Designing a minibinder against a Bet v I/Major latex protein domain

The surface covered here belongs to a Bet v I/Major latex protein domain-containing protein from asterids, and it joins several parts of the fold. On one side lies a helical stretch with H29, H30, T33 and M34, with P36 in the loop just after it. Beside it run strands that offer D43, H45, F57 and N59, and H148 reaches in from a helix near the end of the chain. The patch is therefore mixed: histidines, polar groups, a few greasy side chains and charges of both signs.

Target sequence: MDLSGKMVREVEIKSDGDVFHEIFRYKPHHISTMSPGKIQSVDLHEGDWGTVGSVIFWNYTHDGKEKTAKDIIEAIDEEKKLVRFKIVEGDLMQLYKTFTITVHVDTKLGGNNLVTWTFEYEKLSGDVEDPNSLMDFCIVLTKDIEAHHLK

The binder is a 93-residue minibinder made of helices. Helix 2 faces the histidines: D32, Y36 and D40 all hydrogen-bond there, and I39 lies against H29 and H30. Helix 3 covers the strands through R54, R55, M58 and R59, while R66 rests on P36.

Starting design: SASSLSLAELEEAMERVFRLIERIREHPPDDDEEAYRLIDEAQALARGFSPDTRRYAMRVVAAVARGASPSSYAAEYRELQRRQRRLREERRR

Folding the sequences together gives this model.
């Protein structure tokens, strides 16, 4: 009866790592111009962009279906270029009791920057699959954002 | 802090959203920085809307700002128009 899970995926980018962090921390509402097929809009419902405790609403398309998520920024670490989102409402809550997404960026000398996506979750039942498809979504989203900034 | 808008203020903000949409359709942004500024403007105008109305407004503005065809956001645009009409009717009561 282990409904808890953790999933970590790394992806290298050639674009600026500080810019990538700034996007997810301060300017997620601009992602709709970078990857419109995946993210259609992002709204600030409470608080301020780039602050812990702010509430953000996402309209996105995953597996060919329009979905929503409301999350709260749970943590920010400027030195690690880290943002943690706690999902509190939306399509993910139909499958998971808890779901937290952390994204951070390591900048490397003479090479690519490394983006790390971490999911931590508790499934509603043993029949729920691990969120591999959503992780793939995040990886491709990362490459879309990279491509936008390299053009 | 609660930003409770009057019905008149909500109607004015809604009218400004529709004018913004038309302005973008007639003069699409030339670069990403212009697109970002237009999205920021929409966010500011929609701040006092209900969550659902704000979602529809932001979806349409984002689509128009990226040059999407009108058919791709037509349903959202019509829903926003319906919400504007209900607001006007409520104001007359």
């Amino acid at each position: 009866m282990d409904l808890s899970g953790k999933m970590v995926r790394e992806v290298e980018i050639k674009s600026d790592g500080d810019v990538f962090h700034e996007i997810f921390r301060y300017k997620p509402h601009h992602i709709s111009t970078m990857s419109p097929g995946k993210i259609q809009s992002v709204d600030l419902h409470e608080g301020d962009w780039g602050t812990v405790g702010s509430v953000i609403f996402w309209n996105y398309t995953h597996d060919g279906k329009e979905k929503t998520a409301k999350d709260i920024i749970e943590a920010i670490d400027e030195e690690k270029k880290l943002v943690r989102f706690k999902i509190v409402e939306g399509d993910l809550m139909q499958l998971y009791k808890t779901f937290t997404i952390t994204v951070h960026v390591d900048t490397k000398l003479g090479g690519n920057n490394l983006v790390t996506w971490t999911f931590e979750y508790e499934k509603l039942s043993g029949d729920v699959e691990d969120p591999n498809s959503l992780m793939d979504f995040c990886i491709v989203l990362t490459k879309d954002i990279e491509a936008h900034h390299l053009k | 802090s609660a930003s409770s808008l009057s019905l008149a203020e909500l109607e004015e903000a809604m009218e400004r959203v529709f004018r913004l949409i038309e302005r973008i359709r007639e003069h699409p942004p030339d670069d990403d920085e212009e697109a970002y500024r237009l999205i920021d403007e929409a966010q500011a105008l929609a701040r006092g809307f209900s969550p659902d109305t704000r979602r529809y407004a932001m979806r349409v503005v984002a689509a128009v700002a990226r040059g999407a065809s009108p058919s791709s956001y037509a349903a959202e645009y019509r829903e926003l128009q319906r919400r504007q009409r209900r607001l006007r009717e409520e104001r007359r009561r």

No binding was measured for anything described here; structures and outcomes alike are computed. Each mutant is compared with the best design so far, which at first is the starting design.

1. The first mutant carries Y36L + D40T, and it comes out far behind in the prediction, so the starting design stays. In that design, binder Y36 on helix 2 sits against target H30, T33 and M34 and hydrogen-bonds to H148. One turn along, D40 hydrogen-bonds to H29 and H30. With both mutations the model finds no placement it trusts, so no new contacts can be read. A likely reason is that the pair gives up an aromatic ring and a negative charge beside histidines, though the two losses cannot be separated.

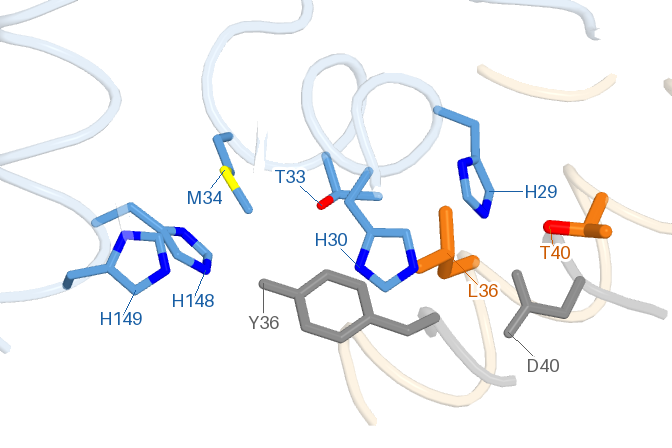
Y36L and D40T near target H29, H30, T33, M34 and H148, with the old side chains gray, the new ones orange and the target's residues blue. In every panel, a dashed line is a polar contact in that particular model; some don't hold up in repeat predictions, and the text doesn't count them.

2. The next mutant, D40Q + R54I, is predicted to impair binding severely, and the best design so far is unchanged. D40 is again the helix 2 acid that bonds to H29 and H30; glutamine is longer and uncharged. R54, on helix 3, lies along target H45, and isoleucine replaces its long, charged chain with a short greasy one. The modelled complex is too uncertain to show what either new residue does. Loss of charge at both positions may contribute, but the trial does not say which matters more.

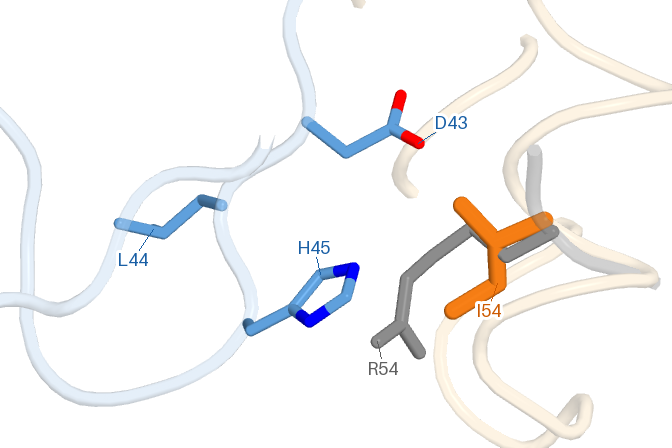
R54I beside target D43, L44 and H45, with the mutant laid onto the earlier design's pose.

3. I39E + R55Y + R59N is a mutant that falls far behind in the prediction, and it is not carried forward. I39 on helix 2 rests on H29 and H30. On helix 3, R55 covers F57 and N59, while R59 hydrogen-bonds to N59 and forms a salt bridge with target E66. Once all three change, the pose is no longer reliable. One plausible factor is R59N, since asparagine has no charge with which to pair with E66; the other two mutations could matter just as much.

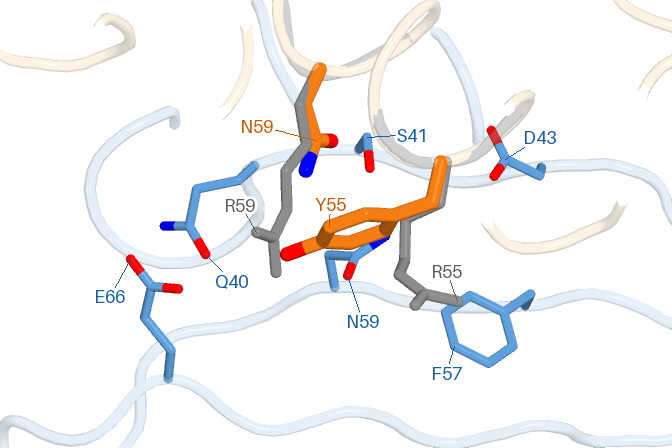
R55Y and R59N near target Q40, S41, D43, F57, N59 and E66, with the mutant laid onto the earlier design's pose.

4. With R55S + R66K, the mutant comes out far ahead in the prediction and becomes the best design so far. Both positions are on helix 3. R55 covered F57 and N59; S55 keeps F57 and hydrogen-bonds to target D43 and H45. R66 only rested on P36, whereas K66 touches T33 as well and hydrogen-bonds to the backbone of T33. Nearby, D32 gains contact with T33 and R54 loses its contact with H45. The new polar contacts probably help, but the gain belongs to the pair.

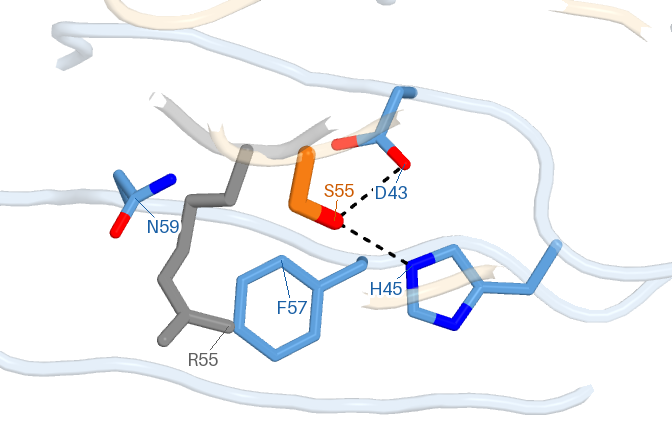
R55S beside target D43, H45, F57 and N59.

5. The mutant E26A + Y36F + R59F is predicted to improve binding, by a plain margin, and all three mutations are kept. E26 on helix 1 has no steady contact with the target, and neither does A26. F36 still covers H30, T33 and M34, but lies against H148 instead of hydrogen-bonding to it. F59 stays on Q40, S41 and N59 while giving up the salt bridge with target E66. The likely inference is that aromatic contact can make up for the lost polar links, with credit shared among the three.

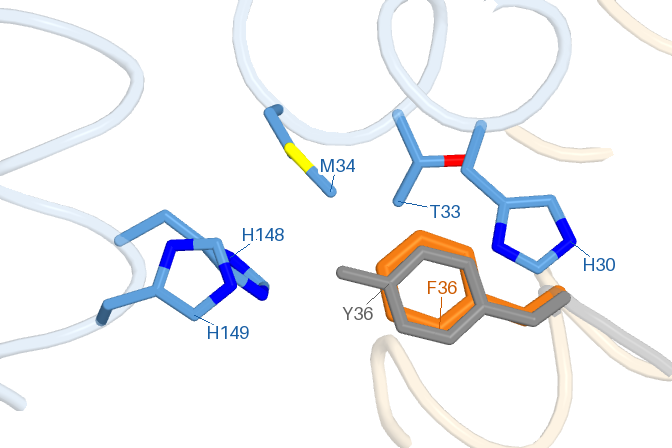
Y36F beside target H30, T33, M34 and H148.

6. Next comes D32R + D40E + R54H, a mutant far behind the best design so far in the prediction, and so set aside. On helix 2, D32 touches T33 and H148, hydrogen-bonds to H148 and pairs with target K151. D40 bonds to H29 and H30, and on helix 3 R54 now hydrogen-bonds to the backbone of L44 and H45. The model gives no dependable view of the replacements. D32R probably hurts, because it sets a positive charge near the positive K151, but the other two mutations may share the blame.

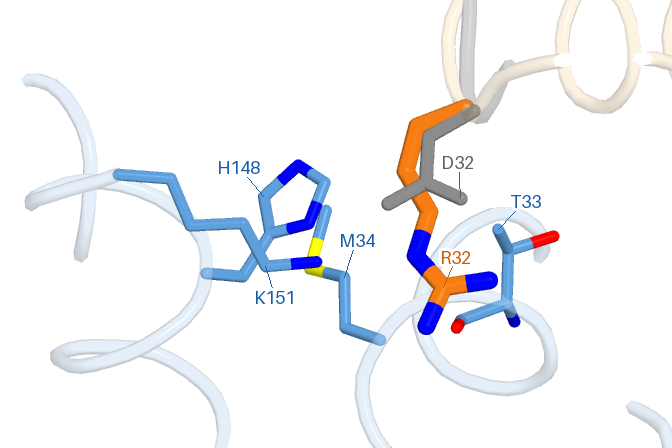
D32R near target T33, M34, H148 and K151, with the mutant laid onto the earlier design's pose.

7. D32N + D40L + K66Q gives another mutant that is predicted to impair binding by a large margin; the best design so far holds. D32 and D40 have the roles just described, and K66 on helix 3 lies on P36 and hydrogen-bonds to its backbone. Again the complex cannot be modelled with confidence. All three mutations remove a charge, two negative and one positive, which is a reasonable suspect, although nothing here tells the three apart.

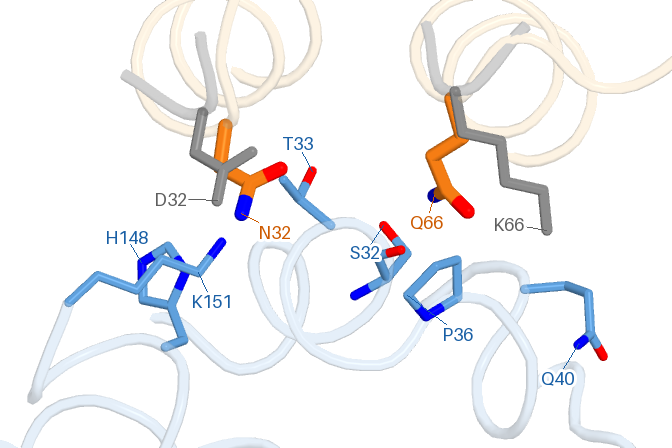
D32N and K66Q near target S32, T33, P36, Q40, H148 and K151, with the mutant laid onto the earlier design's pose.

8. For the mutant R25K + K66R + Q84R, the prediction is about level with the best design so far, which stays in place. Positions 25 on helix 1 and 84 on helix 4 have no steady target contact before or after. R66 remains on P36, reaches Q40 too, and hydrogen-bonds to the backbone of Q40 rather than that of P36. Lysine and arginine are both long and positively charged, which probably explains why this swap changes so little.

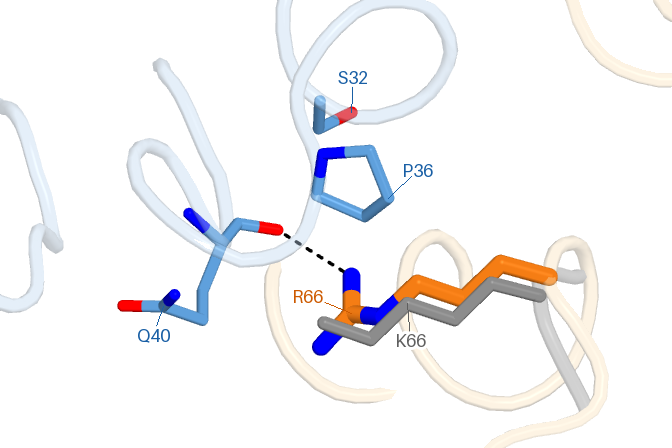
K66R beside target S32, P36 and Q40.

9. Q43L + S55Q + K66Y makes a mutant that drops far behind in the prediction, and none of it is kept. Q43, at the end of helix 2 nearer helix 3, lies against target W49. S55 hydrogen-bonds to target D43 and H45 and touches F57, and K66 holds P36. No trustworthy pose emerges with the new side chains. Glutamine is clearly larger than serine and may not suit the place S55 occupies, but the mutations at 43 and 66 are equally open to suspicion.

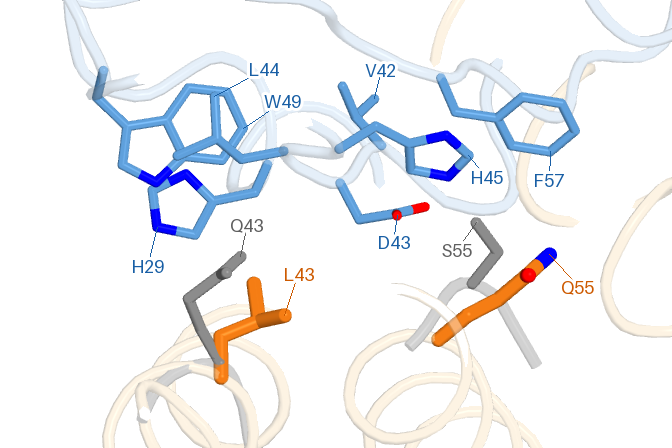
Q43L and S55Q near target H29, D43, L44, H45, W49 and F57, with the mutant laid onto the earlier design's pose.

10. In the prediction, the mutant D40N + F59T comes out far behind, leaving the best design so far as it was. Asparagine is close to aspartate in size but lacks its charge, and D40 is the residue that bonds to H29 and H30. At 59, threonine replaces the ring that covers Q40, S41 and N59. The contacts of the mutant cannot be read reliably. Losing that broad aromatic surface is one likely cost; losing the acid is another.

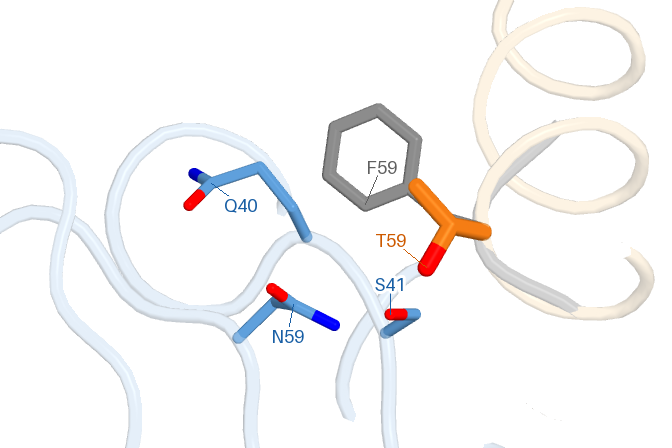
F59T beside target Q40, S41 and N59, with the mutant laid onto the earlier design's pose.

11. A35I + P51F is the following mutant, and it too is predicted to impair binding greatly, so neither mutation is adopted. A35 on helix 2 makes only slight contact with T33. P51, on helix 3, touches H45 and hydrogen-bonds to it through its own backbone. With the larger side chains the model reaches no firm answer about the interface. Both mutations add bulk near the target, and crowding is a fair guess, but the pair cannot be split.

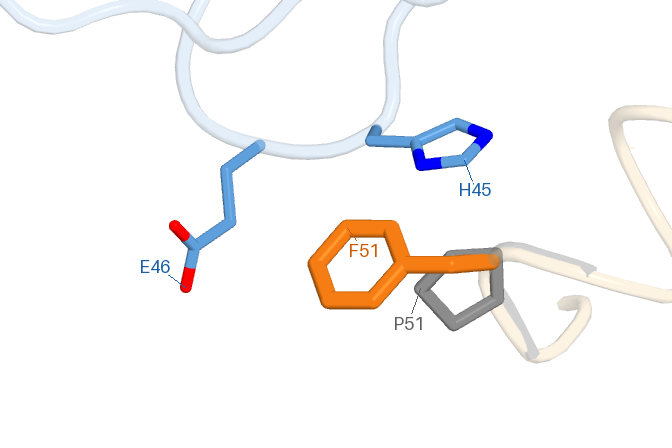
P51F beside target H45 and E46, with the mutant laid onto the earlier design's pose.

12. The mutant A35E + K66L lies far behind the best design so far in the prediction and is dropped. This time the contacts are visible. E35 hydrogen-bonds to T33 and rests against it, a gain on paper. L66 still touches P36 but, being nonpolar, no longer hydrogen-bonds to its backbone, and D32 loses its contact with the side of H148. The lost polar link may matter, yet these changes hardly account for so large a drop.

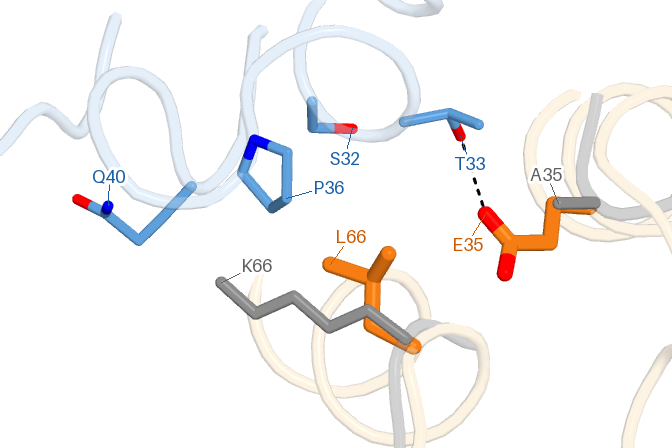
A35E and K66L near target S32, T33, P36 and Q40.

13. Q43S + Q81A yields a mutant that comes out ahead in the prediction, by a plain margin, and it becomes the best design so far. Q43 lay against target W49, whereas S43 only grazes it. Position 81, on helix 4, has no steady contact with the target in either version. Contact is therefore lost and none is gained, so the contacts do not explain the improvement.

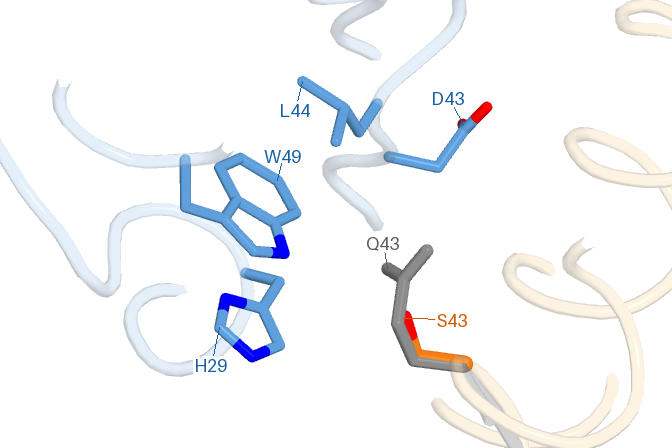
Q43S near target H29, D43, L44 and W49.

14. A further mutant, S43D + P51A + A65V, is predicted to improve binding, again plainly, and all three mutations are carried forward. Binder D43 hydrogen-bonds to target W49 and lies against it, where S43 made only light contact. A51 keeps what P51 had: a backbone hydrogen bond to H45 and contact with its side. V65 on helix 3 gains a faint touch on T33. The new polar contact with W49 is the clearest change and a probable contributor, though not a proven one.

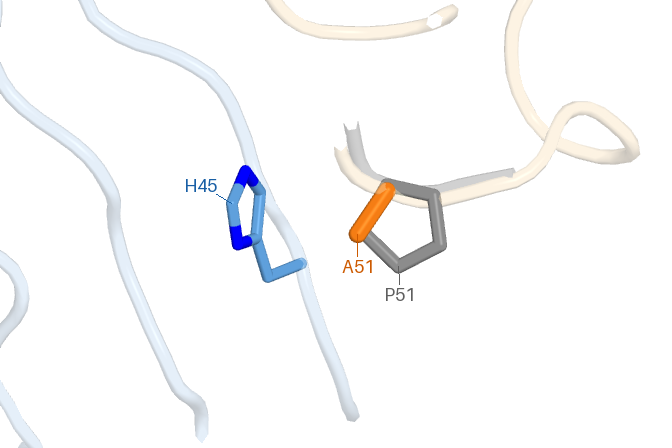
P51A beside target H45.

15. When F36L + D43N + S55G are combined, the mutant is predicted to fall far behind, and the best design so far remains. F36 covers H30, T33, M34 and H148; binder D43 holds W49; S55 bonds to target D43 and H45. The modelled arrangement is not reliable enough to describe new contacts. Glycine has no side chain with which to replace the serine's hydrogen bonds, a likely cost, but the lost ring at 36 and the lost charge at 43 may weigh as much.

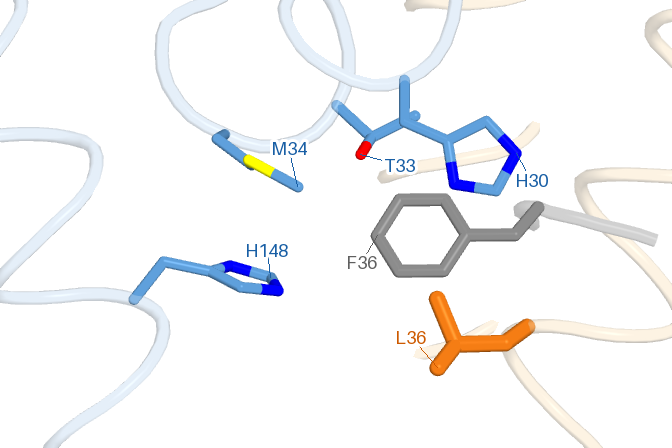
F36L beside target H30, T33, M34 and H148.

16. S55N + K66S is a mutant that comes out behind in the prediction, by a plain rather than a large margin, and is not kept. N55 still bonds to H45 and touches F57 but loses target D43. S66 hydrogen-bonds to the backbone of S32 and leaves P36. Around them, R54 trades its hydrogen bond to the backbone of H45 for a salt bridge with target D43, D32 loses T33, and A51 loses its side contact with H45. On balance more is lost than gained, which probably explains the decline.

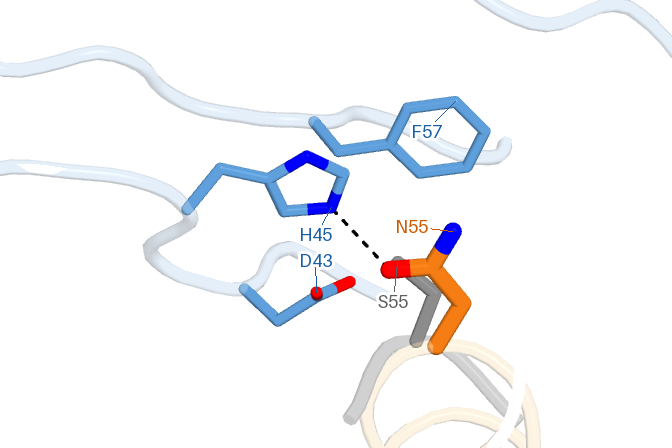
S55N beside target D43, H45 and F57.

17. The mutant M58Y + K66W is far behind in the prediction, and the best design so far is retained. M58, in the middle of helix 3, lies against target D43, and K66 rests on P36. The model cannot place this version with any certainty. Both newcomers are bulky aromatics, and tryptophan also removes the positive charge at 66; either could be the cause.

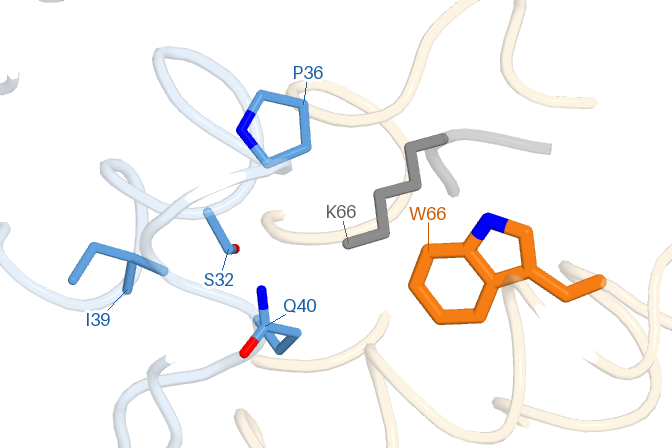
K66W near target S32, P36, I39 and Q40, with the mutant laid onto the earlier design's pose.

18. D32E + A62T, the last mutant, is predicted to impair binding, plainly but not drastically, and it is rejected. E32 keeps its hydrogen bond to H148 and its contact there, but loses T33. T62 on helix 3 touches S41 just as A62 did. The missing T33 contact suggests that the longer acid fits less well, though A62T may also play a part.

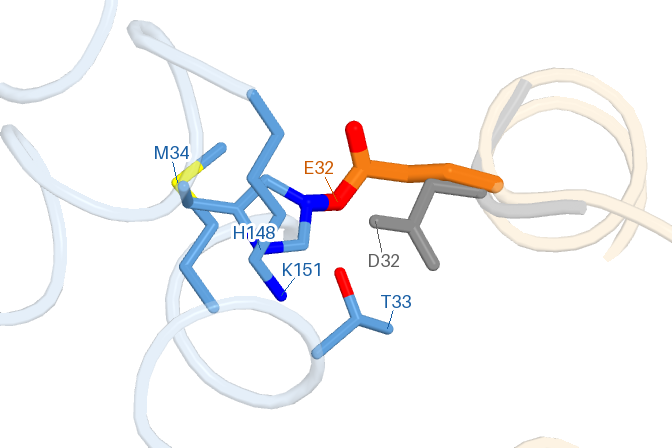
D32E beside target T33, M34, H148 and K151.

The overall best is the mutant from trial 14, predicted to be far ahead of the starting design, with a confidently modelled interface. It differs from the start by E26A, Y36F, Q43D, P51A, R55S, R59F, A65V, R66K and Q81A.

Final design: SASSLSLAELEEAMERVFRLIERIRAHPPDDDEEAFRLIDEADALARGFSADTRSYAMFVVAAVVKGASPSSYAAEYRELARRQRRLREERRR

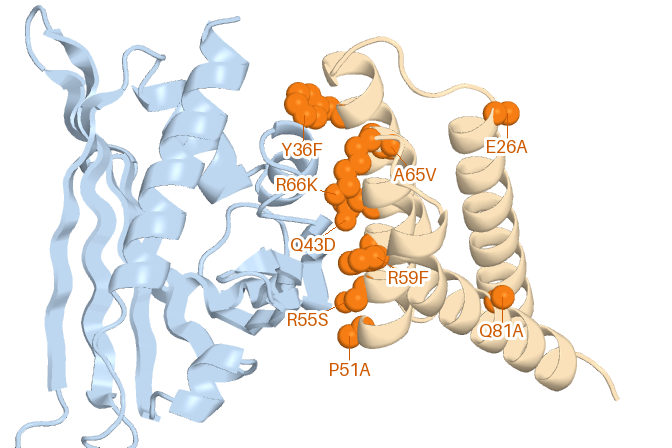
The whole final complex, with the target pale blue, the binder pale orange and the side chains that differ from the start shown as orange spheres.

What this target wants from a binder, as far as the predictions go, is a helix 2 with acids and an aromatic ring, and a helix 3 that mixes small polar, aromatic and positively charged side chains.

On helix 2, the predictions favor aspartate at 40, facing H29 and H30: threonine, glutamine, glutamate, leucine and asparagine all appear in mutants that fall far behind, though always with other mutations. Aspartate also looks best at 32, near T33 and H148. Position 36 favors an aromatic ring over leucine, and phenylalanine serves well. Isoleucine at 39 and a small residue at 35 are the safer choices. At 43, aspartate beside W49 belongs to the best design.

On helix 3, serine at 55 is favored over larger side chains and over glycine. Position 59 suits phenylalanine, 54 arginine and 58 methionine. Position 66 wants a long, positive side chain, with lysine and arginine about equal. At 51, alanine or proline is preferable to phenylalanine.

The things to avoid are removing the helix 2 acids, putting a positive charge near K151, and adding bulk at 35, 51 or 55. Most of these lessons come from mutations made together, so each is best treated as a lead to test singly.